# Substitutions in a nanobody interface with PQQ-dependent glucose dehydrogenase

## Sequences and site

The target is PQQ-dependent glucose dehydrogenase, an enzyme that oxidizes glucose; the chain used here may be only one domain of it.

Target sequence: MLKYLPIAALSLFAAALTAAPASAQDAAAGAKLYASNCSACHGPDRAGMPGTFPALTDVNKRLDPKQIKEKIQKGGGLMPPFGQLSQKDVEDIAAFLKQ

Starting nanobody, 124 residues: QVQLQESGGGLVQAGGSLRLSCAASEHSSSIVIKGWFRQAPGKEREFVAAIKASDGSTYYADSVKGRFTISRDNAKRTQYLQMSSLKPEDTAVYYCAAFAIYYSSGYSGMPAYWGQGTQVTVSS

Co-folded model of the target and the binder:
Amino acid sequence: MLKYLPIAALSLFAAALTAAPASAQDAAAGAKLYASNCSACHGPDRAGMPGTFPALTDVNKRLDPKQIKEKIQKGGGLMPPFGQLSQKDVEDIAAFLKQ
Amino acid sequence: QVQLQESGGGLVQAGGSLRLSCAASEHSSSIVIKGWFRQAPGKEREFVAAIKASDGSTYYADSVKGRFTISRDNAKRTQYLQMSSLKPEDTAVYYCAAFAIYYSSGYSGMPAYWGQGTQVTVSS
Repeated sequence: MLKYLPIAALSLFAAALTAAPASAQDAAAGAKLYASNCSACHGPDRAGMPGTFPALTDVNKRLDPKQIKEKIQKGGGLMPPFGQLSQKDVEDIAAFLKQ
Repeated sequence: QVQLQESGGGLVQAGGSLRLSCAASEHSSSIVIKGWFRQAPGKEREFVAAIKASDGSTYYADSVKGRFTISRDNAKRTQYLQMSSLKPEDTAVYYCAAFAIYYSSGYSGMPAYWGQGTQVTVSS
């Protein structure tokens, strides 16, 4: 049995048990980010203010996820760009808005 | 914490003019939008005009385009709404507003700051 030299194989098992994988999308985190970054204009109920701050209750029917992320990052018209939000933050907000 | 104070409201006859002022208690480079909103009795608050801090571009509700002008004087920390050709339908409480973006490690937010409102009444 020539297999007793690699003690390094035991260290690989310990690393696999330390953490659950982070979600690429987290709608609960998105809800918190929405409340702090978006609700002043779009409302806590996502109802907006018609004519200027559009409702976001049906945004997933009007925009796909890529378009939602681009709108947040680049803004448009009166909406300022949120370029300081990370890609993860923007994905989490988009996940919240799909609900 | 930015505090906003409106002035210049009052009673005016149709076709007249008023200039509203909104003074800020402090300068804040975090303010990204300055604006005016109004609320008539029994109606929801509505947008009137805004100016973007970044480039000074202006935006108006269709009902006020060509009659109202938003402007600012950053040295005085003051924004203005020049209202001309006033109609009875313009009767409302007018609110100035400022929208900020704050971002740091562990926090991101866009709070809004509102003034107390000033009454504008346009008689026929």

Residues are numbered sequentially along each chain shown, not by an antibody scheme. Every structure and every outcome below is a computational estimate; none has been measured.

The site on the target combines a helical part (Ser36, Asn37, Ala40, Cys41) with loops: Met49 to Phe53, Gly77 to Phe82, and Gln84 to Leu85. Much of it is nonpolar, with polar side chains at Ser36, Asn37, Thr52 and Gln84.

In the starting model, the binder's CDR1 and CDR2 lie over target Gly77, Leu78 and Pro80. Framework residues Phe37 and Phe47 reach the Met49 to Phe53 loop. CDR3 covers the rest, from Ala40 and Cys41 to Gln84. This design is the first reference; each trial is compared with the reference of the moment.

## Trial 1: serine 108 to aspartate, glycine 109 to phenylalanine

Both substitutions fall in CDR3. Ser108 hydrogen-bonds through its backbone to target Ser36 and Asn37, and through its side chain to Asn37. Gly109 adds a backbone hydrogen bond to Asn37.

The pair is predicted to destabilize the complex, and the reference stays as it is. The model offers no reliable placement for either new residue. A negative charge and a large ring replace two small, uncharged residues, and either could be the problem.

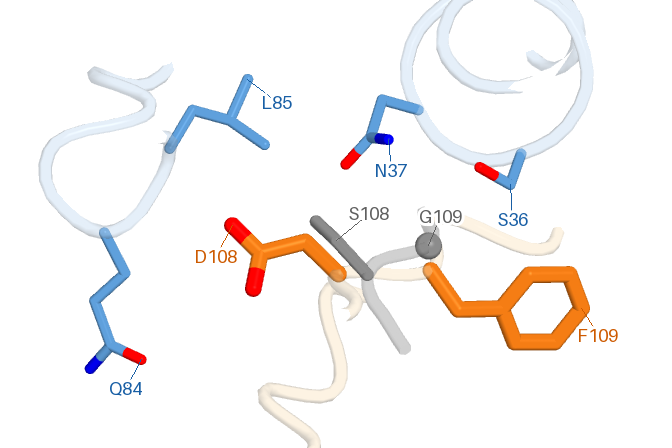
Binder substitutions serine 108 to aspartate and glycine 109 to phenylalanine near target Ser36, Asn37, Gln84 and Leu85, with old side chains gray, new ones orange and target residues blue. Dashes in these pictures mark polar contacts in a single prediction; only those that persist from model to model count as bonds in the text.

## Trial 2: tyrosine 59 to phenylalanine, isoleucine 101 to lysine

Tyr59, in CDR2, rests against target Gly77 and Leu78, and its side chain hydrogen-bonds to the backbone of Gly77. Ile101, in CDR3, sits against target Pro80 and Phe82.

The predicted effect is strongly negative, so neither substitution is kept. The new contacts cannot be read with confidence. Phenylalanine lacks the tyrosine's hydroxyl, and lysine brings charge to a nonpolar patch; the trial does not separate the two.

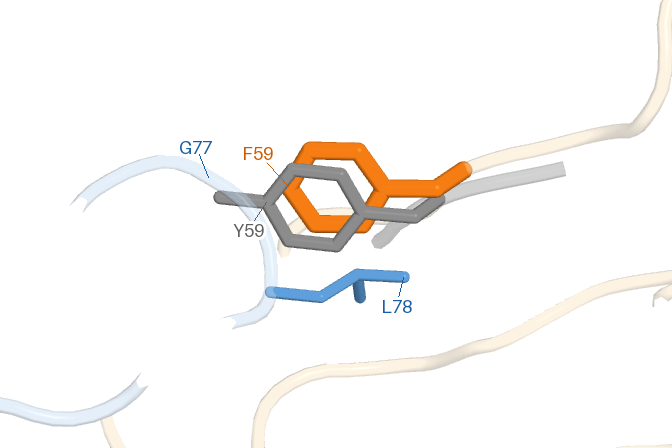
Binder substitution tyrosine 59 to phenylalanine, with target Gly77 and Leu78.

## Trial 3: isoleucine 101 to valine, serine 108 to histidine

The same Ile101, against target Pro80 and Phe82, is shortened here, while Ser108, with its hydrogen bonds to Ser36 and Asn37, receives a larger polar side chain.

The modelled interaction is essentially unchanged in strength, and the reference is retained. Val101 has no lasting contact with the target. His108 keeps hydrogen bonds to Asn37 and also touches Phe82, Gln84 and Leu85. The gain at 108 may offset the loss at 101.

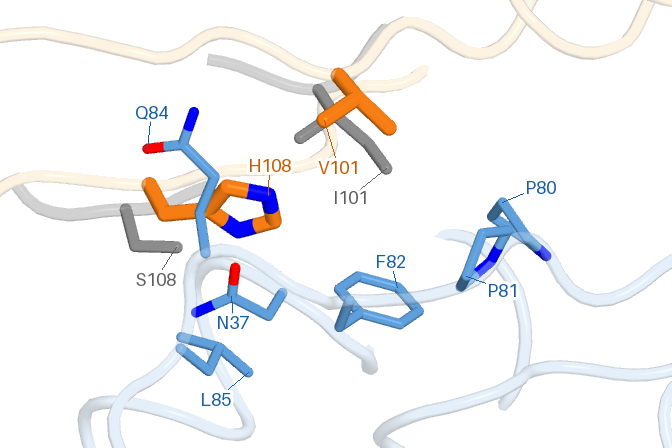
Binder substitutions serine 108 to histidine and isoleucine 101 to valine, with target Asn37, Pro80, Pro81, Phe82, Gln84 and Leu85.

## Trial 4: isoleucine 33 to alanine, methionine 110 to glutamate

Ile33, in CDR1, contacts target Leu78 and Pro80. Met110, in CDR3, pairs backbone to backbone with Ser36 by a hydrogen bond, and its side chain lies against Asn37, Pro80 and Phe82.

Together these changes are predicted to destabilize the complex by a large margin, and they are dropped. No trustworthy pose shows where the new residues go. One substitution removes nonpolar bulk and the other introduces charge, so both are plausible causes.

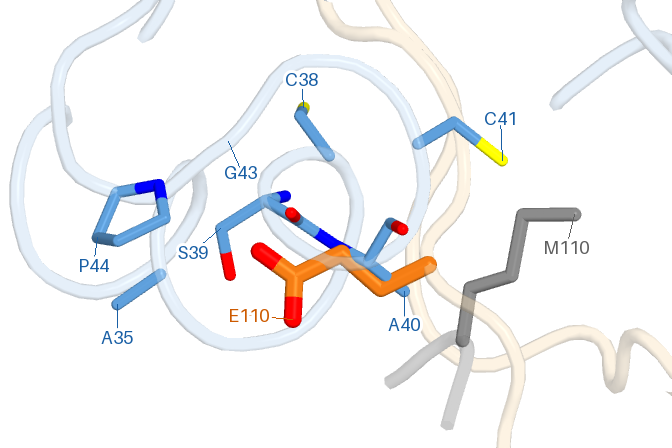
Binder substitution methionine 110 to glutamate, laid onto the earlier design's pose, with target Ala35, Cys38, Ser39, Ala40, Cys41, Gly43 and Pro44.

## Trial 5: methionine 110 to asparagine

Met110 is replaced alone. In the reference it holds the backbone hydrogen bond to target Ser36 and contacts Asn37, Pro80 and Phe82.

The modelled interaction gets weaker, and methionine remains. The binder shifts on the target, and Asn110 makes no lasting contact. The backbone hydrogen bonds from Ser108 to Ser36 and Asn37 disappear, as does the contact between Phe37 and target Phe53. A shorter, polar side chain is probably a poor substitute for methionine's nonpolar one.

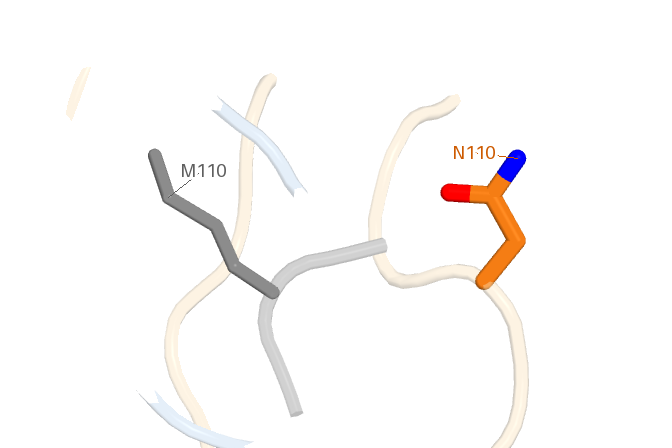
Binder substitution methionine 110 to asparagine, with the old binder laid onto the new pose and no target residue close enough to be drawn.

## Trial 6: isoleucine 101 to asparagine

This trial isolates position 101, where isoleucine lies against target Pro80 and Phe82.

The predicted effect is negative, and the substitution is not carried forward. Asn101 only grazes Pro81 and Gln84. Its polar side chain likely suits this nonpolar patch less well than isoleucine does.

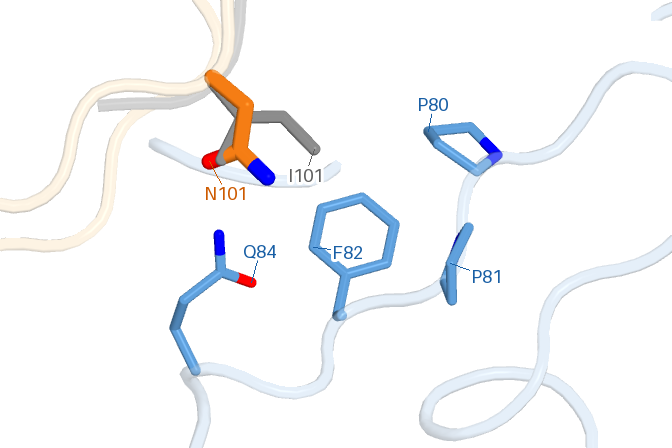
Binder substitution isoleucine 101 to asparagine, with target Pro80, Pro81, Phe82 and Gln84.

## Trial 7: tyrosine 103 to isoleucine

Tyr103, in CDR3, touches one target residue, Gln84.

The change is predicted to stabilize the complex, and Ile103 enters the reference. The new side chain still contacts Gln84, so its own contacts do not explain the gain. Elsewhere, Ser108 acquires a side-chain hydrogen bond to Gln84 and the binder's Trp114 reaches Met49, while Ile101 loses Phe82. The first two changes may contribute.

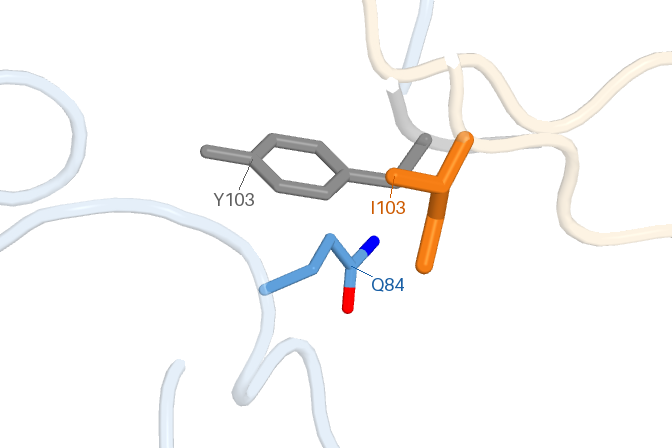
Binder substitution tyrosine 103 to isoleucine, with target Gln84.

## Trial 8: phenylalanine 99 to tryptophan

Phe99, in CDR3, sits against target Ala40, Cys41 and Phe53.

A large destabilization is predicted, and Phe99 stays. The model does not settle on a credible placement for the tryptophan. Its greater size may not be accommodated by the surroundings it has here.

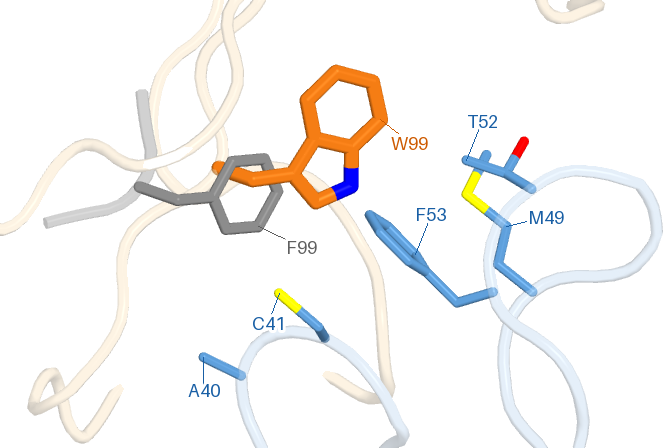
Binder substitution phenylalanine 99 to tryptophan, with target Ala40, Cys41, Met49, Thr52 and Phe53.

## Trial 9: glycine 109 to valine

Gly109 has no side chain and meets the target through a backbone hydrogen bond to Asn37.

The modelled interaction gets stronger, and Val109 joins Ile103 in the reference. That hydrogen bond is no longer seen, but valine now contacts Ser36, and Ile101 regains Phe82. The added nonpolar surface may outweigh the lost bond.

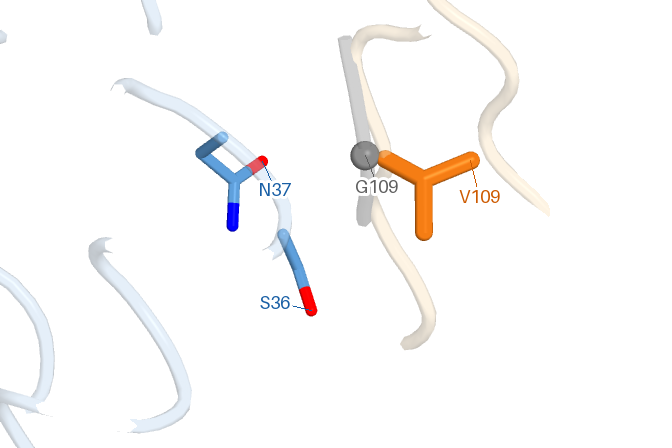
Binder substitution glycine 109 to valine, with target Ser36 and Asn37.

## Trial 10: phenylalanine 99 to tryptophan

The substitution of trial 8 is repeated with Ile103 and Val109 in place. Phe99 still contacts target Ala40, Cys41 and Phe53.

Again the predicted effect is strongly negative, and the reference does not change. The tryptophan's placement remains unreliable, so the two earlier changes do not appear to relieve any difficulty with its size.

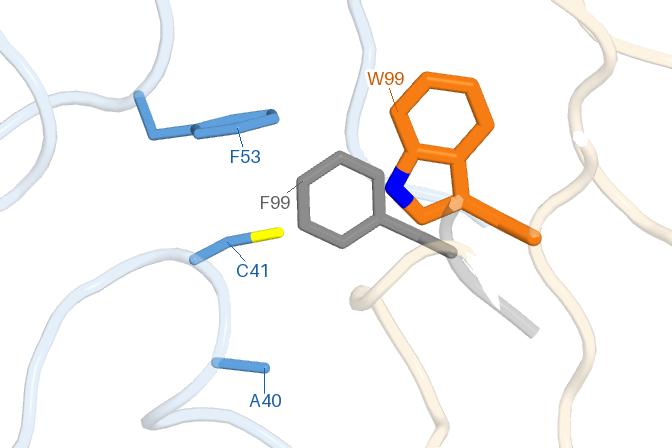
Binder substitution phenylalanine 99 to tryptophan in the updated reference, with target Ala40, Cys41 and Phe53.

## Trial 11: valine 32 to leucine, isoleucine 33 to valine

These neighbours lie in CDR1. Val32 contacts target Pro80, and Ile33 contacts Leu78.

The swap is predicted to destabilize the complex severely, and both original residues are kept. No dependable contacts can be given for the variant. All four side chains are nonpolar, so polarity is not the issue; the altered sizes may be, though the trial cannot say at which position.

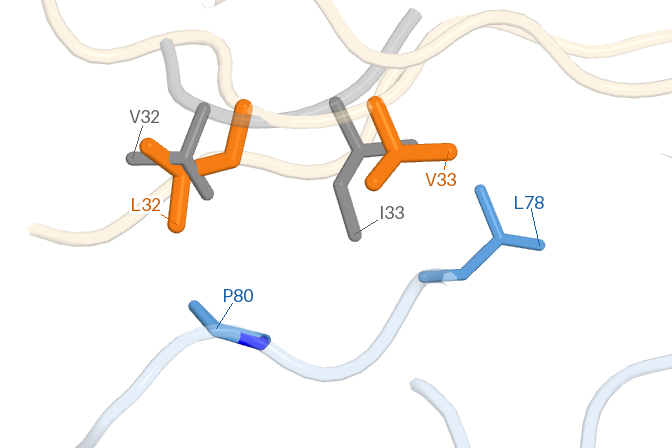
Binder substitutions isoleucine 33 to valine and valine 32 to leucine, with target Leu78 and Pro80.

## Trial 12: phenylalanine 99 to tryptophan, proline 111 to leucine

Phe99 contacts target Ala40, Cys41 and Phe53. Pro111, also in CDR3, makes only a marginal contact with Ala40.

The pair is predicted to stabilize the complex, and both substitutions are carried forward. Trp99 keeps all three contacts and adds a side-chain hydrogen bond to the backbone of Ala40. Leu111 touches the target as little as proline did. Since tryptophan alone fares far worse in this same background, the leucine evidently matters to the combination, perhaps by altering the loop around the larger ring. Leucine alone is untested.

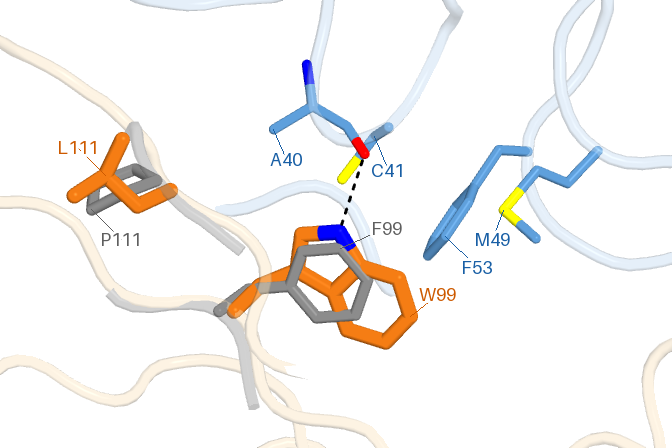
Binder substitutions phenylalanine 99 to tryptophan and proline 111 to leucine, with target Ala40, Cys41, Met49 and Phe53.

## Trial 13: isoleucine 51 to arginine, methionine 110 to phenylalanine

Ile51, in CDR2, just brushes target Leu78. Met110 now contacts Asn37, Ala40, Cys41, Pro80 and Phe82, besides its backbone hydrogen bond to Ser36.

The modelled interaction becomes much weaker, and the pair is rejected. Arg51 finds no lasting contact. Phe110 retains the hydrogen bond but loses Ala40 and Cys41, while Val32 and Ile101 lose their contacts with Pro80 and, for Ile101, Phe82. The charge at 51 and the ring at 110 are both possible causes.

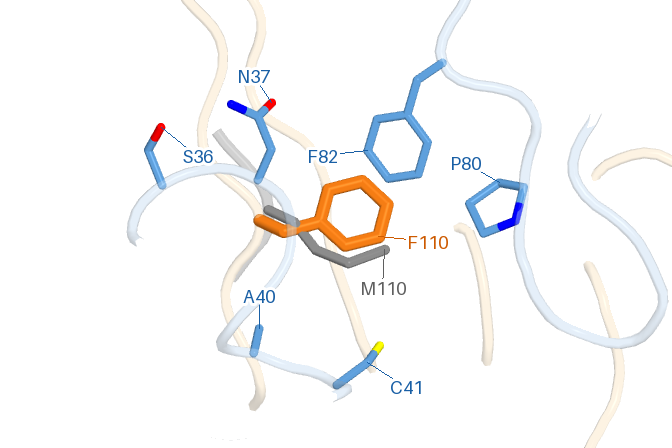
Binder substitution methionine 110 to phenylalanine, with target Ser36, Asn37, Ala40, Cys41, Pro80 and Phe82.

## Trial 14: serine 108 to isoleucine

Ser108 now hydrogen-bonds to target Asn37 through both backbone and side chain, and to Gln84 through its side chain, which also rests against Gln84.

The predicted effect is strongly negative, and serine is retained. The variant has no pose firm enough to interpret. Isoleucine cannot make the side-chain hydrogen bonds that serine makes, a likely part of the cost.

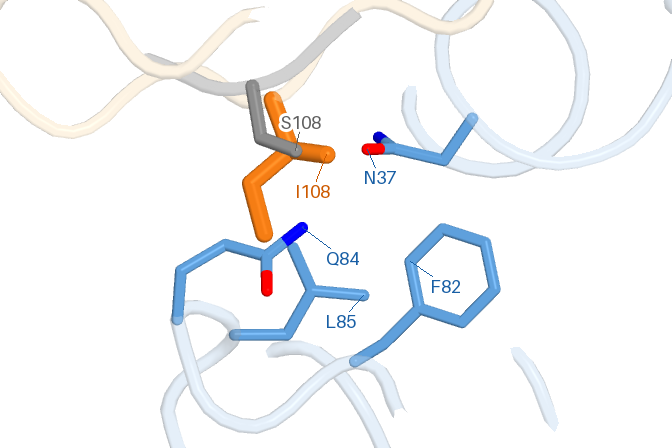
Binder substitution serine 108 to isoleucine, laid onto the earlier design's pose, with target Asn37, Phe82, Gln84 and Leu85.

## Trial 15: alanine 112 to valine

Ala112, late in CDR3, has only a slight contact with target Ala40.

The predicted strength hardly moves, and alanine stays in the reference. Val112 makes a fuller contact with Ala40, but Val32 loses Pro80 and Met110 loses Phe82. The larger side chain's gain may be cancelled by these losses.

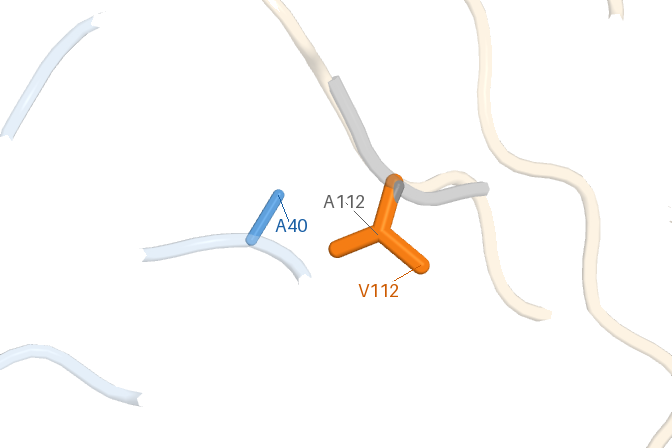
Binder substitution alanine 112 to valine, with target Ala40.

## Trial 16: tryptophan 99 to methionine

Trp99 contacts target Ala40, Cys41 and Phe53, and its side chain hydrogen-bonds to the backbone of Ala40.

Methionine is predicted to destabilize the complex greatly, so tryptophan remains. Met99 still meets Cys41 and Phe53 but loses Ala40 and the hydrogen bond. Methionine is nonpolar but neither aromatic nor able to replace that bond, which may explain the result.

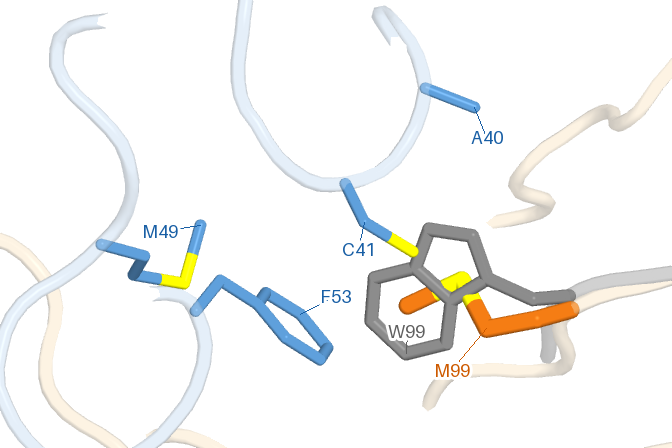
Binder substitution tryptophan 99 to methionine, with target Ala40, Cys41, Met49 and Phe53.

## Trial 17: isoleucine 51 to leucine, isoleucine 101 to leucine

Ile51 brushes target Leu78, and Ile101 lies against Pro80 and Phe82.

For this pair the predicted effect is positive, and both leucines are carried forward. Leu51 touches Leu78 as lightly as before; Leu101 keeps Phe82 but gives up Pro80, and Met110 loses Phe82. The contacts do not account for the improvement, nor can it be assigned to either leucine.

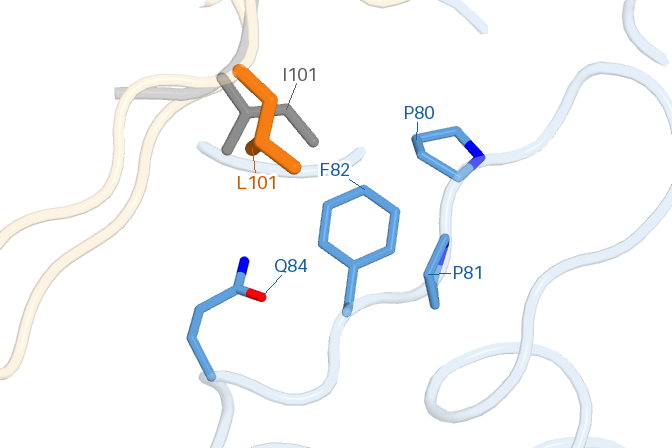
Binder substitution isoleucine 101 to leucine, with target Pro80, Pro81, Phe82 and Gln84.

## Trial 18: tryptophan 99 to methionine

The substitution of trial 16 returns with Leu51 and Leu101 present. Trp99 now contacts target Met49 as well as Ala40, Cys41 and Phe53, and keeps its hydrogen bond to the Ala40 backbone.

The modelled interaction again weakens greatly, and the reference stands. Met99 retains only Cys41 and Phe53. New contacts from the binder's Phe37 to Phe53 and Arg45 to Met49 do not compensate. Loss of the aromatic ring and its hydrogen bond remains the likely reason.

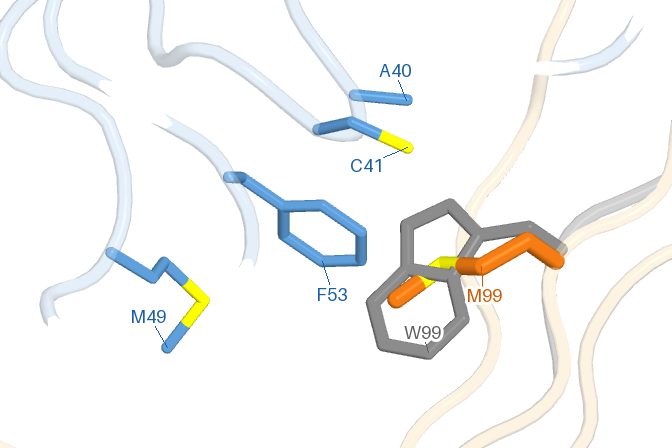
Binder substitution tryptophan 99 to methionine in the updated reference, with target Ala40, Cys41, Met49 and Phe53.

## The best design

The best design is the reference left by trial 17. It carries Leu51, Trp99, Leu101, Ile103, Val109 and Leu111, and is predicted to bind far more strongly than the starting nanobody. Its interface is modelled with confidence.

Final sequence: QVQLQESGGGLVQAGGSLRLSCAASEHSSSIVIKGWFRQAPGKEREFVAALKASDGSTYYADSVKGRFTISRDNAKRTQYLQMSSLKPEDTAVYYCAAWALYISSGYSVMLAYWGQGTQVTVSS

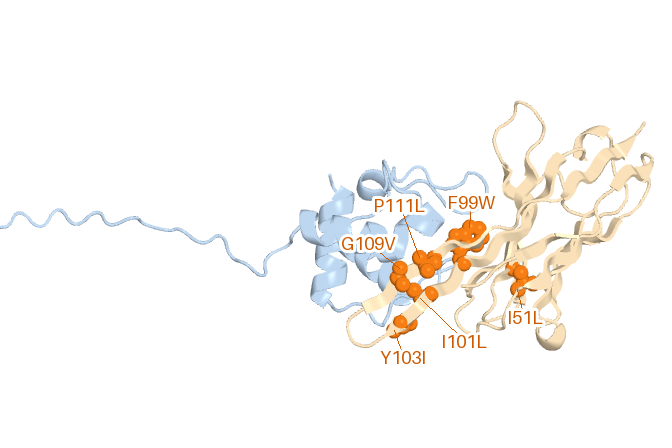
The whole final complex, with the target pale blue, the binder pale orange and the side chains that differ from the start shown as orange spheres.

## What this target wants from a binder

The predictions favor a largely nonpolar binding surface with a few well-placed hydrogen bonds. Position 99 is central: facing target Ala40, Cys41 and Phe53, it favors an aromatic side chain. Tryptophan is the better choice only alongside Leu111; with Pro111, phenylalanine is favored. Methionine fares far worse than tryptophan in both trials.

Position 110 favors methionine, which lies near Asn37, Ala40 and Pro80. Asparagine is unfavorable by itself, while glutamate and phenylalanine fail only in pairs, so their share is uncertain. Position 101, near Phe82, favors a nonpolar side chain: asparagine weakens the prediction, and leucine is part of an improving pair. Lysine is best avoided, though it was tried only with another change.

At position 108, a small polar residue suits target Asn37 and Gln84. Isoleucine is strongly disfavored; histidine is tolerated alongside Val101. Valine is favored at 109 and isoleucine at 103, whereas extra bulk at 112 brings no clear benefit.

Around target Gly77, Leu78 and Pro80, the safest course is to keep Val32, Ile33 and Tyr59. Every change there came as part of a pair, so the evidence is suggestive only. Tyr59's hydrogen bond to Gly77 is also absent from the final model, although its contacts with Gly77 and Leu78 remain. Charge placed against the nonpolar surface is the feature most consistently linked to poor predictions, but never in isolation.